# Reshaping an antibody Fv against a CARD domain, edit by edit

The target is a CARD domain-containing protein from Percomorphaceae, and the binder is an antibody Fv. H: marks its heavy chain, L: its light chain, and residues without a prefix belong to the target. Numbering runs sequentially along each chain shown.

Target sequence: MLFSVRSQFVDAVSDPVLNKMLDQLLQQDIINDEEKDSVATKTKADKARTLIDMVRKKGARASSDVIKLIRKLDVHLSEKLHLS

Starting binder: VH: QVQLQQSGPELVRPGASVKISCKASGYTITAFSMNWVKQRPGQGLEWIGWILPYNGQTKYNEKFKGKATLTVDKSSSTAFMQLSSLTSEDSAVYFCATGQIRGKSYWGQGTTVTVSS VL: DIVMTQAAFSNPVTLGTSASISCRSSKSLLEDNGLNLLYWYLQRPGQSPQLLIYRASNRASGVPDRFSGSGSGTDFALRISRVEAEDVGVYYCGQSLQGTRTFGTGTKLELK

Folding the sequences together gives this model.
Amino acid sequence: MLFSVRSQFVDAVSDPVLNKMLDQLLQQDIINDEEKDSVATKTKADKARTLIDMVRKKGARASSDVIKLIRKLDVHLSEKLHLS
Amino acid sequence: QVQLQQSGPELVRPGASVKISCKASGYTITAFSMNWVKQRPGQGLEWIGWILPYNGQTKYNEKFKGKATLTVDKSSSTAFMQLSSLTSEDSAVYFCATGQIRGKSYWGQGTTVTVSS
Amino acid sequence: DIVMTQAAFSNPVTLGTSASISCRSSKSLLEDNGLNLLYWYLQRPGQSPQLLIYRASNRASGVPDRFSGSGSGTDFALRISRVEAEDVGVYYCGQSLQGTRTFGTGTKLELK
């Protein structure tokens, strides 16, 4: 699932998309304020790694919500990751 | 159902340390952040810090740096707070609480720590 | 450091009427993303705190709709319509700006 695409996500995601993902995940109540803070204060590569790992460890529902968000925010990334 | 079950009351001497546990059940501990909160008798709430169980990252209230140490054992689904160099000012009820996600936040029942000679 | 200011007591209320509890922050809690990082908690006598309102205006799961939160920036209020006996307790506001938390000193709600 997200673990299998972790490396590609980290390499391909842009910082603007990551920031939009964080804002949407917070607004959709998938992450909370301390979780957003823990990710938002990192460099782009660390931000991407932290975000995907945190979401994976939250469980299947959170992982599914993030996949939907990637499809919405970045079609090219979604296709590259084969997230149909 | 989701439950945060805290360890029992502690009666300790000044200068000692104590380690309070907070066992999570009914959910995956890595799904939520974990906060610790102090309440002295007849007083309000004071935030100590949080820990993210999935990676162990912490953030502390500056007042509690050097006093409190937050850890997690994921295999036992248990969060811990150690309080060091205890004084009478540390006598309080201590709560663990998850950070809010999807309108849900769970609190432990509290652990009373009494520091007396 | 962010200071959260509450009065120690609300005006005593009659069952079935409304109450309002105010909270003021020393700094704006409104982020650029439009969210106010302000929370409301209730601690009933002898119990742990419970979350009532998150991000200023969203009711926590299981909280009756007679609880509502309002305000933005530095000034916030919790309104309780049709006050019930179980609403007695201490109400705390709290902020979570930049991943830190600060609670107000609490406002005790009393019945007449």

Nothing here is measured: the structures are computed, and each change in binding reflects how favorably a structure prediction model rates that variant's interface.

## H:R102->G

What happens if R102, in CDR-H3, loses its whole side chain?

With H:R102->G, the binder is predicted to bind about as well as before, so the working design stays as it was. R102 packs on D29 and R61 and forms a salt bridge with D65, but it also sits close to the like charge of R61. G102 keeps only a backbone hydrogen bond to D29. Perhaps the lost attraction and the relieved repulsion roughly cancel.

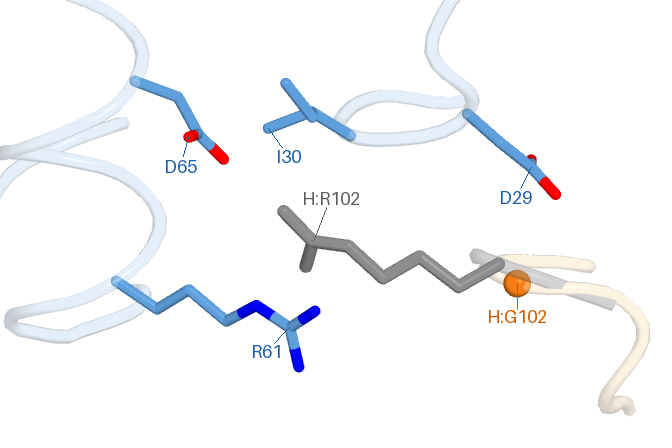
H:R102->G near D29, I30, R61 and D65, with the old side chain in gray, the new one in orange and the target's residues in blue. The close-ups each come from a single predicted structure, whose polar contacts are dashed; the description keeps to bonds found in a majority of the models.

## H:W50->N, L:L37->F and L:R55->L

Can three contact positions, in CDR-H2, CDR-L1 and CDR-L2, change together?

The combination H:W50->N, L:L37->F and L:R55->L is predicted to bind much worse, and it is dropped. Before the edits, W50 packs on E34, L37 packs on D33, and R55 makes a salt bridge with D29 plus a hydrogen bond to the backbone of L26. The model offers no trustworthy placement afterward. Losing R55's positive charge beside D29 is a plausible cost, but the three effects can't be separated.

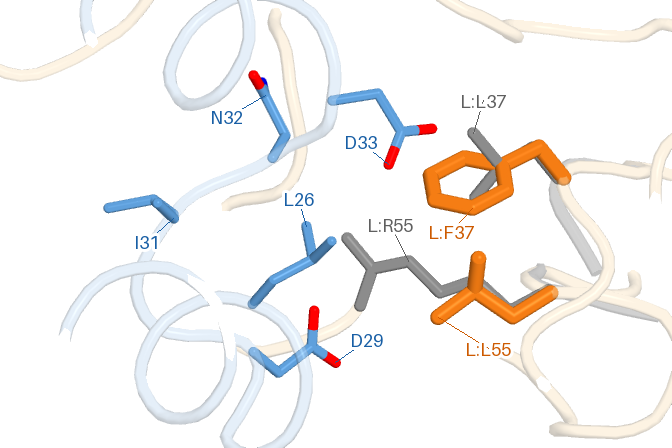
L:R55->L and L:L37->F laid onto the earlier design's pose, with L26, D29, I31, N32 and D33.

## H:K59->N

Does K59, in CDR-H2, need its charge?

Computed binding goes down with H:K59->N, so K59 stays. K59 forms a salt bridge with D37, while N59 makes no lasting contact with the target. A new backbone hydrogen bond from L:G99 to D37 doesn't make up the difference, and H:Y54 no longer packs on D53. The likely reason is that asparagine, being uncharged, cannot replace lysine's attraction to an acidic residue.

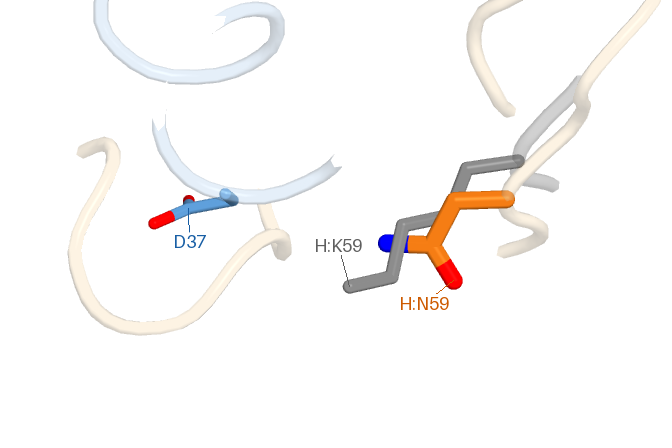
H:K59->N beside D37.

## H:S33->I, H:G103->N and L:N33->F

What if larger side chains enter CDR-H1, CDR-H3 and CDR-L1 at once?

Together, H:S33->I, H:G103->N and L:N33->F are computed to be highly unfavorable, and none is kept. S33 starts out hydrogen bonded to N32 and E34, G103 offers a backbone hydrogen bond to D29, and L:N33 packs on D23. None of the replacements has a reliable modelled position. Isoleucine cannot make serine's side-chain hydrogen bonds, which may contribute, though the blame can't be divided.

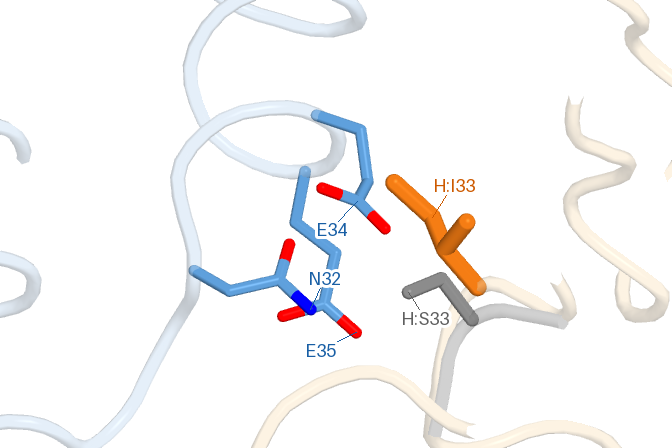
H:S33->I laid onto the earlier design's pose, with N32, E34 and E35.

## H:S33->T

And if S33, in CDR-H1, gains just one methyl group?

H:S33->T is predicted to impair binding, so the working design keeps serine. T33 still hydrogen bonds to N32 and E34, and it packs on E35 as well as E34. Elsewhere, H:A31 stops packing on K58 and H:R102 loses a backbone-to-backbone hydrogen bond with D29, while H:Q100 gains a backbone one to N32. The direct contacts don't explain the drop; the extra bulk may simply fit poorly.

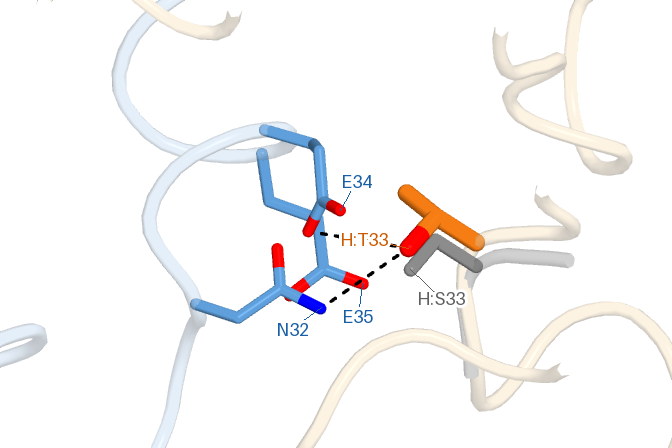
H:S33->T with N32, E34 and E35.

## H:S33->K, L:E31->Y and L:S96->T

Would a positive charge at S33 suit the acidic surface, with E31 in CDR-L1 and S96 in CDR-L3 changed too?

H:S33->K, L:E31->Y and L:S96->T are predicted to bind far worse as a set, and the working design is unchanged. S33 loses a well-placed pair of hydrogen bonds to N32 and E34. E31 gives up a salt bridge with K36, and S96 had been hydrogen bonded to D33. The new side chains can't be placed with confidence. Tyrosine's lack of a negative charge opposite K36 may hurt, but no single edit is isolated.

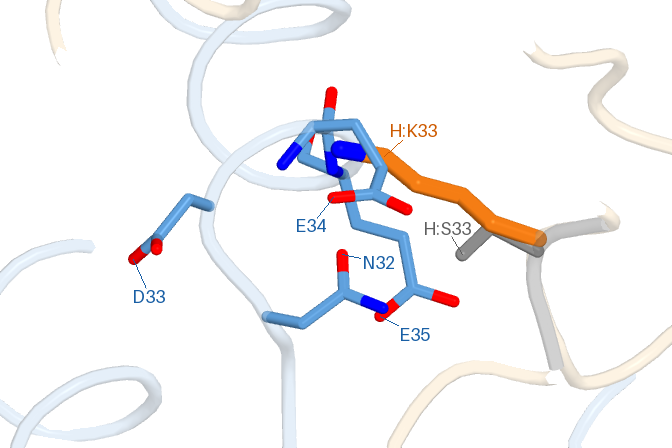
H:S33->K laid onto the earlier design's pose, with N32, D33, E34 and E35.

## H:Q57->D, L:D32->S and L:N33->G

How does the interface respond to a new acid in CDR-H2 and two smaller residues in CDR-L1?

H:Q57->D, L:D32->S and L:N33->G are predicted to improve binding, and all three join the working design. Q57 merely packs on S38, whereas D57 hydrogen bonds to S38 and forms a salt bridge with K42. S32 gains hydrogen bonds to D23 and K36, where D32 had no lasting contact. G33 only grazes D23 and Q27. The opposite charges of D57 and K42 probably help, though the edits' shares are unknown.

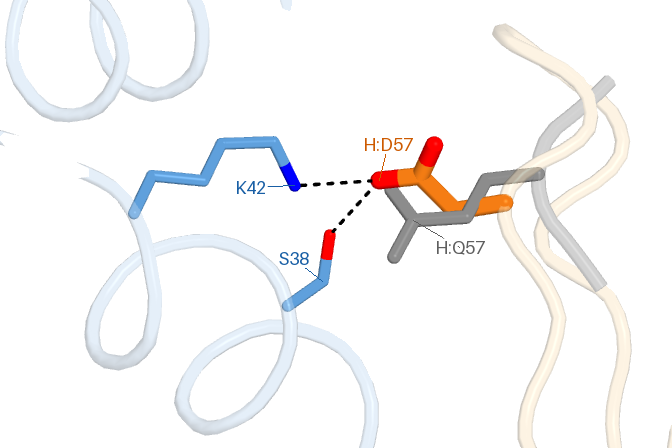
H:Q57->D near S38 and K42.

## H:D57->F, L:L35->F and L:R55->N

Can aromatic rings replace D57 and L35, with a shorter polar residue at R55?

The trio H:D57->F, L:L35->F and L:R55->N is computed to be very unfavorable and goes no further. F57 finds no lasting contact, F35 keeps Q27 but not L26, and N55 loses the salt bridge with D29. The binder also shifts, costing H:S33 and H:N35 their hydrogen bonds to N32 and E34 respectively. Two charged pairings vanish at once, which likely matters, but the edits remain entangled.

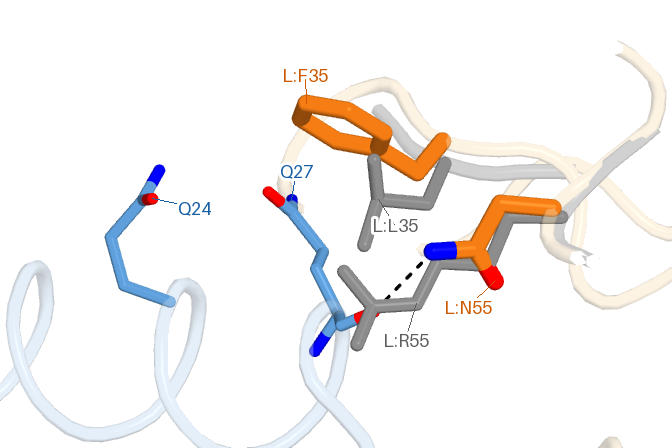
L:R55->N and L:L35->F with Q24 and Q27, the old binder laid onto the new pose.

## H:T30->D, H:Y54->K and H:R102->N

What do three polar or charged swaps do across CDR-H1, CDR-H2 and CDR-H3?

Making H:T30->D, H:Y54->K and H:R102->N leaves predicted binding about level, so none is adopted. T30 only grazes K57, and D30 has no lasting contact. Y54 packs on M54 and K57, which K54 hardly meets. N102 retains the backbone hydrogen bond to D29. Lysine near K57 and K58 brings like charges together, but any cost appears to be offset within the set.

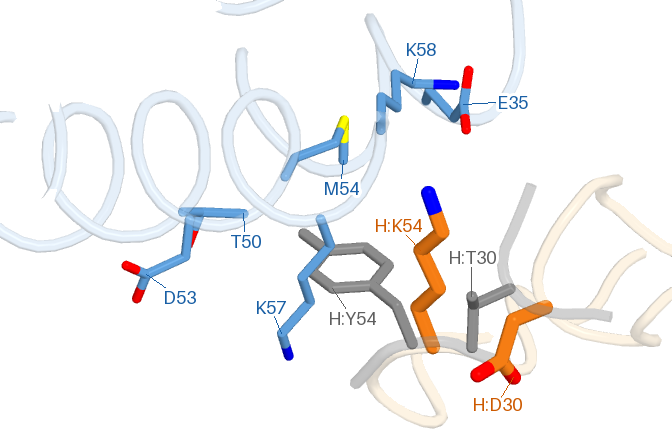
H:Y54->K and H:T30->D with E35, T50, D53, M54, K57 and K58.

## H:L52->I

Does the shape of a greasy side chain matter at L52, in CDR-H2?

Predicted binding hardly changes with H:L52->I, and leucine remains. L52 packs on E35; I52 packs on both E34 and E35. H:Y54 also regains packing on D53, while L:Y54 loses its hydrogen bond to D29. The two residues are similar in size and equally nonpolar, which probably explains the near tie.

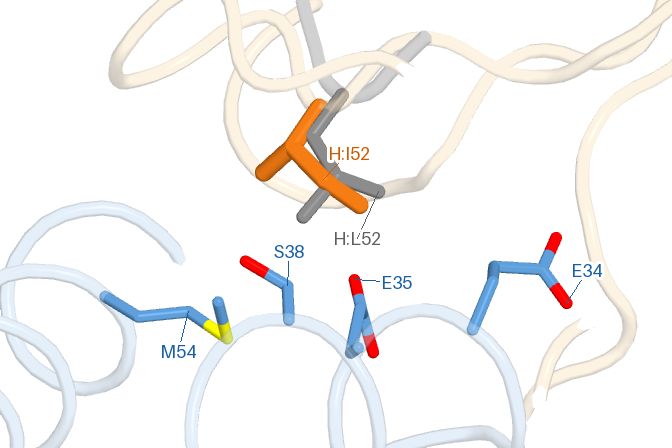
H:L52->I with E34, E35, S38 and M54.

## H:S33->K and H:I101->S

What if lysine takes position 33 while I101, in CDR-H3, becomes small and polar?

H:S33->K with H:I101->S is predicted to bind much worse, so both original residues stay. S33 holds its hydrogen bonds to N32 and E34, and I101 packs on I31 and N32. Neither replacement has a dependable modelled pose. Serine offers little nonpolar surface to I31, a likely loss, yet the pair can't show how much each edit costs.

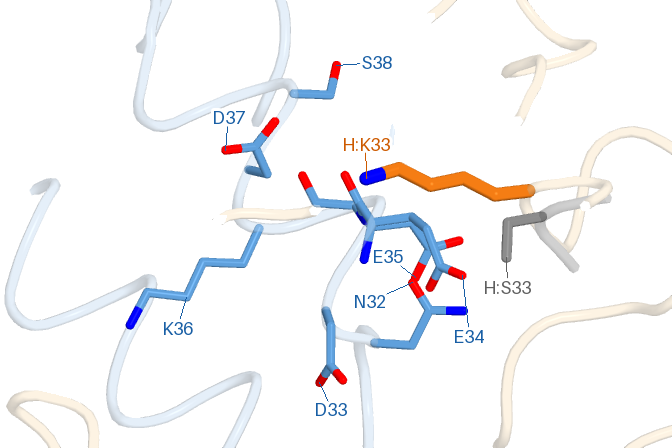
H:S33->K laid onto the earlier design's pose, with N32, D33, E34, E35, K36, D37 and S38.

## H:L52->R

Could an arginine at L52 exploit the acids it faces?

H:L52->R makes computed binding go down sharply, and the edit is discarded. R52 does form salt bridges with E34 and E35 and a hydrogen bond to N32. Meanwhile, H:S33 loses its hydrogen bond to N32 and its packing on E34, and H:N35 loses its hydrogen bond to E34. It seems that the long, charged side chain disturbs its neighbors more than its own contacts repay.

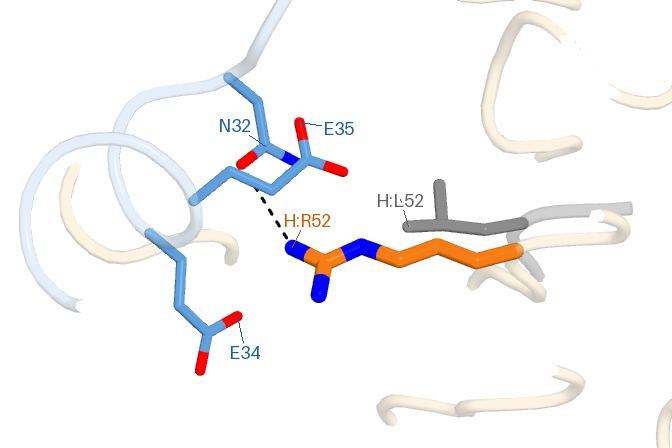
H:L52->R with N32, E34 and E35, the old binder laid onto the new pose.

## L:Y39->L and L:S96->R

What if the light chain trades a tyrosine in CDR-L1 for leucine and S96 for arginine?

L:Y39->L and L:S96->R are predicted to impair binding together, leaving the working design in place. Y39 hydrogen bonds to D33, while L39 makes no lasting contact. R96 gains salt bridges with D33 and E34, but L:S32 loses its hydrogen bonds to D23 and K36. Leucine cannot hydrogen bond through its side chain, a plausible part of the cost; the pair leaves the balance unresolved.

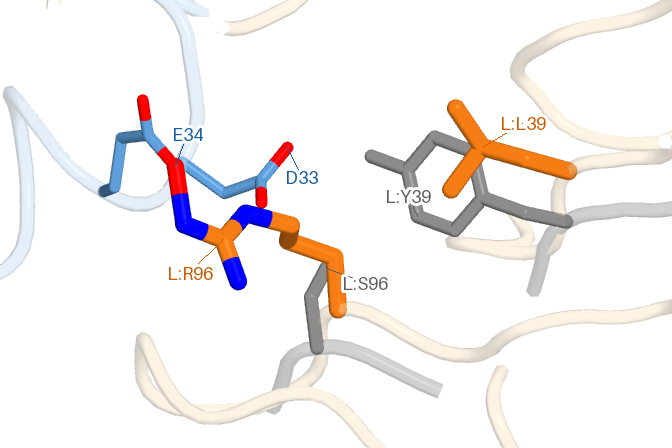
L:S96->R and L:Y39->L with D33 and E34.

## H:G99->L, H:R102->Q and H:G103->Y

Can CDR-H3 carry larger residues at both of its glycines, along with Q102?

The set H:G99->L, H:R102->Q and H:G103->Y is computed to be unfavorable and is left behind. Y103 packs on D29, which G103 only brushes. However, L99 and Q102 lack lasting contacts, R102's backbone hydrogen bond to D29 disappears, and H:I101 stops packing on I31 and N32. The added bulk may push the loop out of place, though no edit is tested alone here.

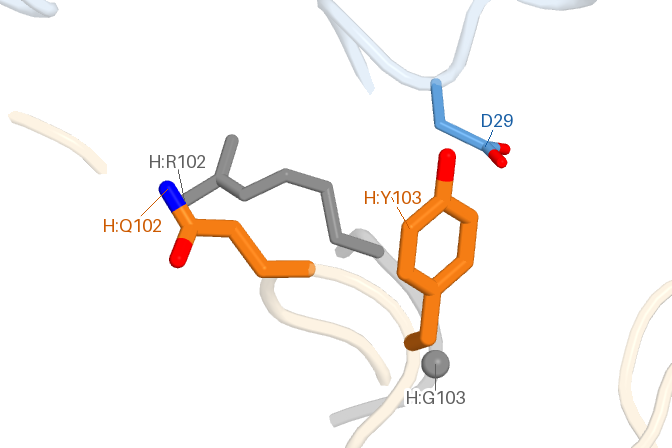
H:R102->Q and H:G103->Y beside D29.

## H:D57->R and L:Y39->A

What follows from reversing the charge at D57 and trimming Y39?

With H:D57->R and L:Y39->A, the binder is predicted to bind worse, so D57 and Y39 remain. D57 has a salt bridge with K42; R57 instead sits near that like charge, though it hydrogen bonds to the backbone of S38. A39 loses the hydrogen bond to D33. Swapping attraction for repulsion at K42 fits the decline, but the Y39 edit may share in it.

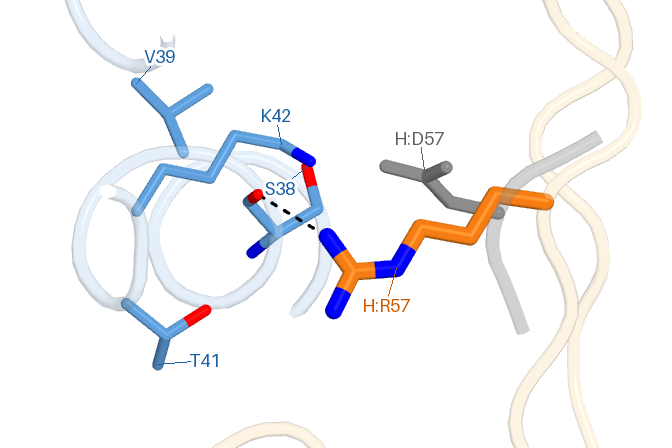
H:D57->R with S38, V39, T41 and K42.

## H:F32->V and H:I101->L

How do two nonpolar swaps, in CDR-H1 and CDR-H3, change the picture?

H:F32->V and H:I101->L are predicted to improve binding, and both enter the working design. F32 has no lasting contact, and V32 only skims N32, E35 and K58. L101 adds I30 to the packing I101 already had on I31 and N32. H:Y54 also gains a hydrogen bond to the backbone of T50. Leucine's nonpolar side chain probably suits I30 and I31, but the credit belongs to the pair.

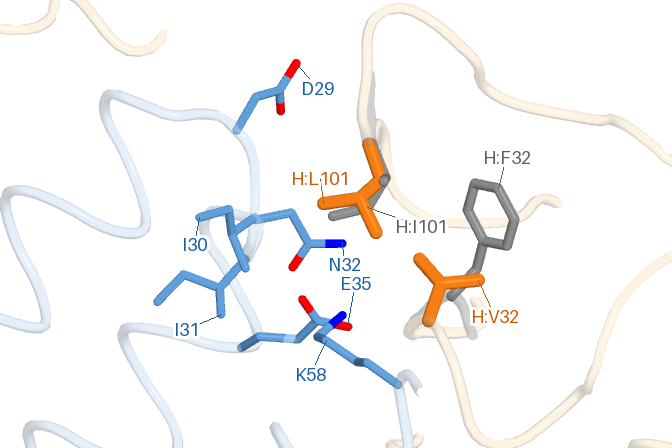
H:I101->L and H:F32->V with D29, I30, I31, N32, E35 and K58.

## H:Y54->F

Does Y54, in CDR-H2, need its hydroxyl?

H:Y54->F is predicted to bind better, and it is carried forward. F54 gives up the hydrogen bond to the backbone of T50 but still packs on D53, M54 and K57. H:W50 also begins packing on S38, while L:R55 loses a hydrogen bond to the backbone of I31. One possible reading is that a purely nonpolar ring suits this packed spot better than one with a polar group.

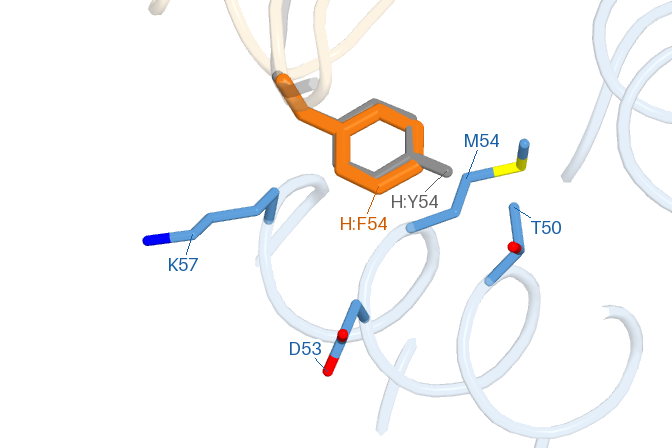
H:Y54->F with T50, D53, M54 and K57.

## The design that emerges

The last working design is the overall best, and it is predicted to bind far better than the start. It carries H:F32->V, H:Y54->F, H:Q57->D, H:I101->L, L:D32->S and L:N33->G.

Final binder: VH: QVQLQQSGPELVRPGASVKISCKASGYTITAVSMNWVKQRPGQGLEWIGWILPFNGDTKYNEKFKGKATLTVDKSSSTAFMQLSSLTSEDSAVYFCATGQLRGKSYWGQGTTVTVSS VL: DIVMTQAAFSNPVTLGTSASISCRSSKSLLESGGLNLLYWYLQRPGQSPQLLIYRASNRASGVPDRFSGSGSGTDFALRISRVEAEDVGVYYCGQSLQGTRTFGTGTKLELK

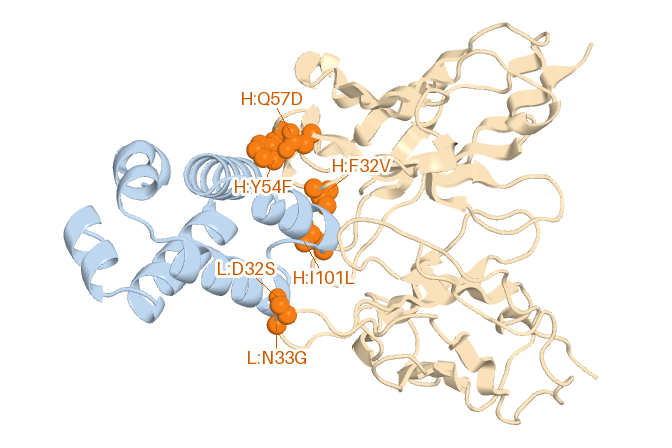
The whole final complex, with the target in pale blue, the binder in pale orange and the side chains that differ from the start as orange spheres.

## What this target wants from a binder

The predictions favor charges matched to the local surface. H:K59 pairs with D37, and its loss alone is predicted to weaken binding. An acid at H:57 suits K42, while phenylalanine and arginine there appear only in weaker combinations. L:R55 and L:E31 pair with D29 and K36; their replacements also fare badly, but always alongside other edits.

Position H:33 favors a small serine, hydrogen bonded to N32 and E34. Even threonine is predicted to cost binding, and isoleucine and lysine occur only in much weaker sets. Nearby, H:52 accepts leucine or isoleucine but not arginine, so facing acids is no guarantee that a positive charge will help.

Nonpolar contact matters too. H:54 favors phenylalanine against D53, M54 and K57, and H:101 probably favors leucine near I30 and I31. On the light chain, Y39 and S96 are best left to meet D33, though neither is tested alone. H:102 is more forgiving: glycine there is predicted to cost little.

The things to avoid are bulk at H:33, repulsion near K42, and new salt bridges bought by disturbing hydrogen bonds that already work.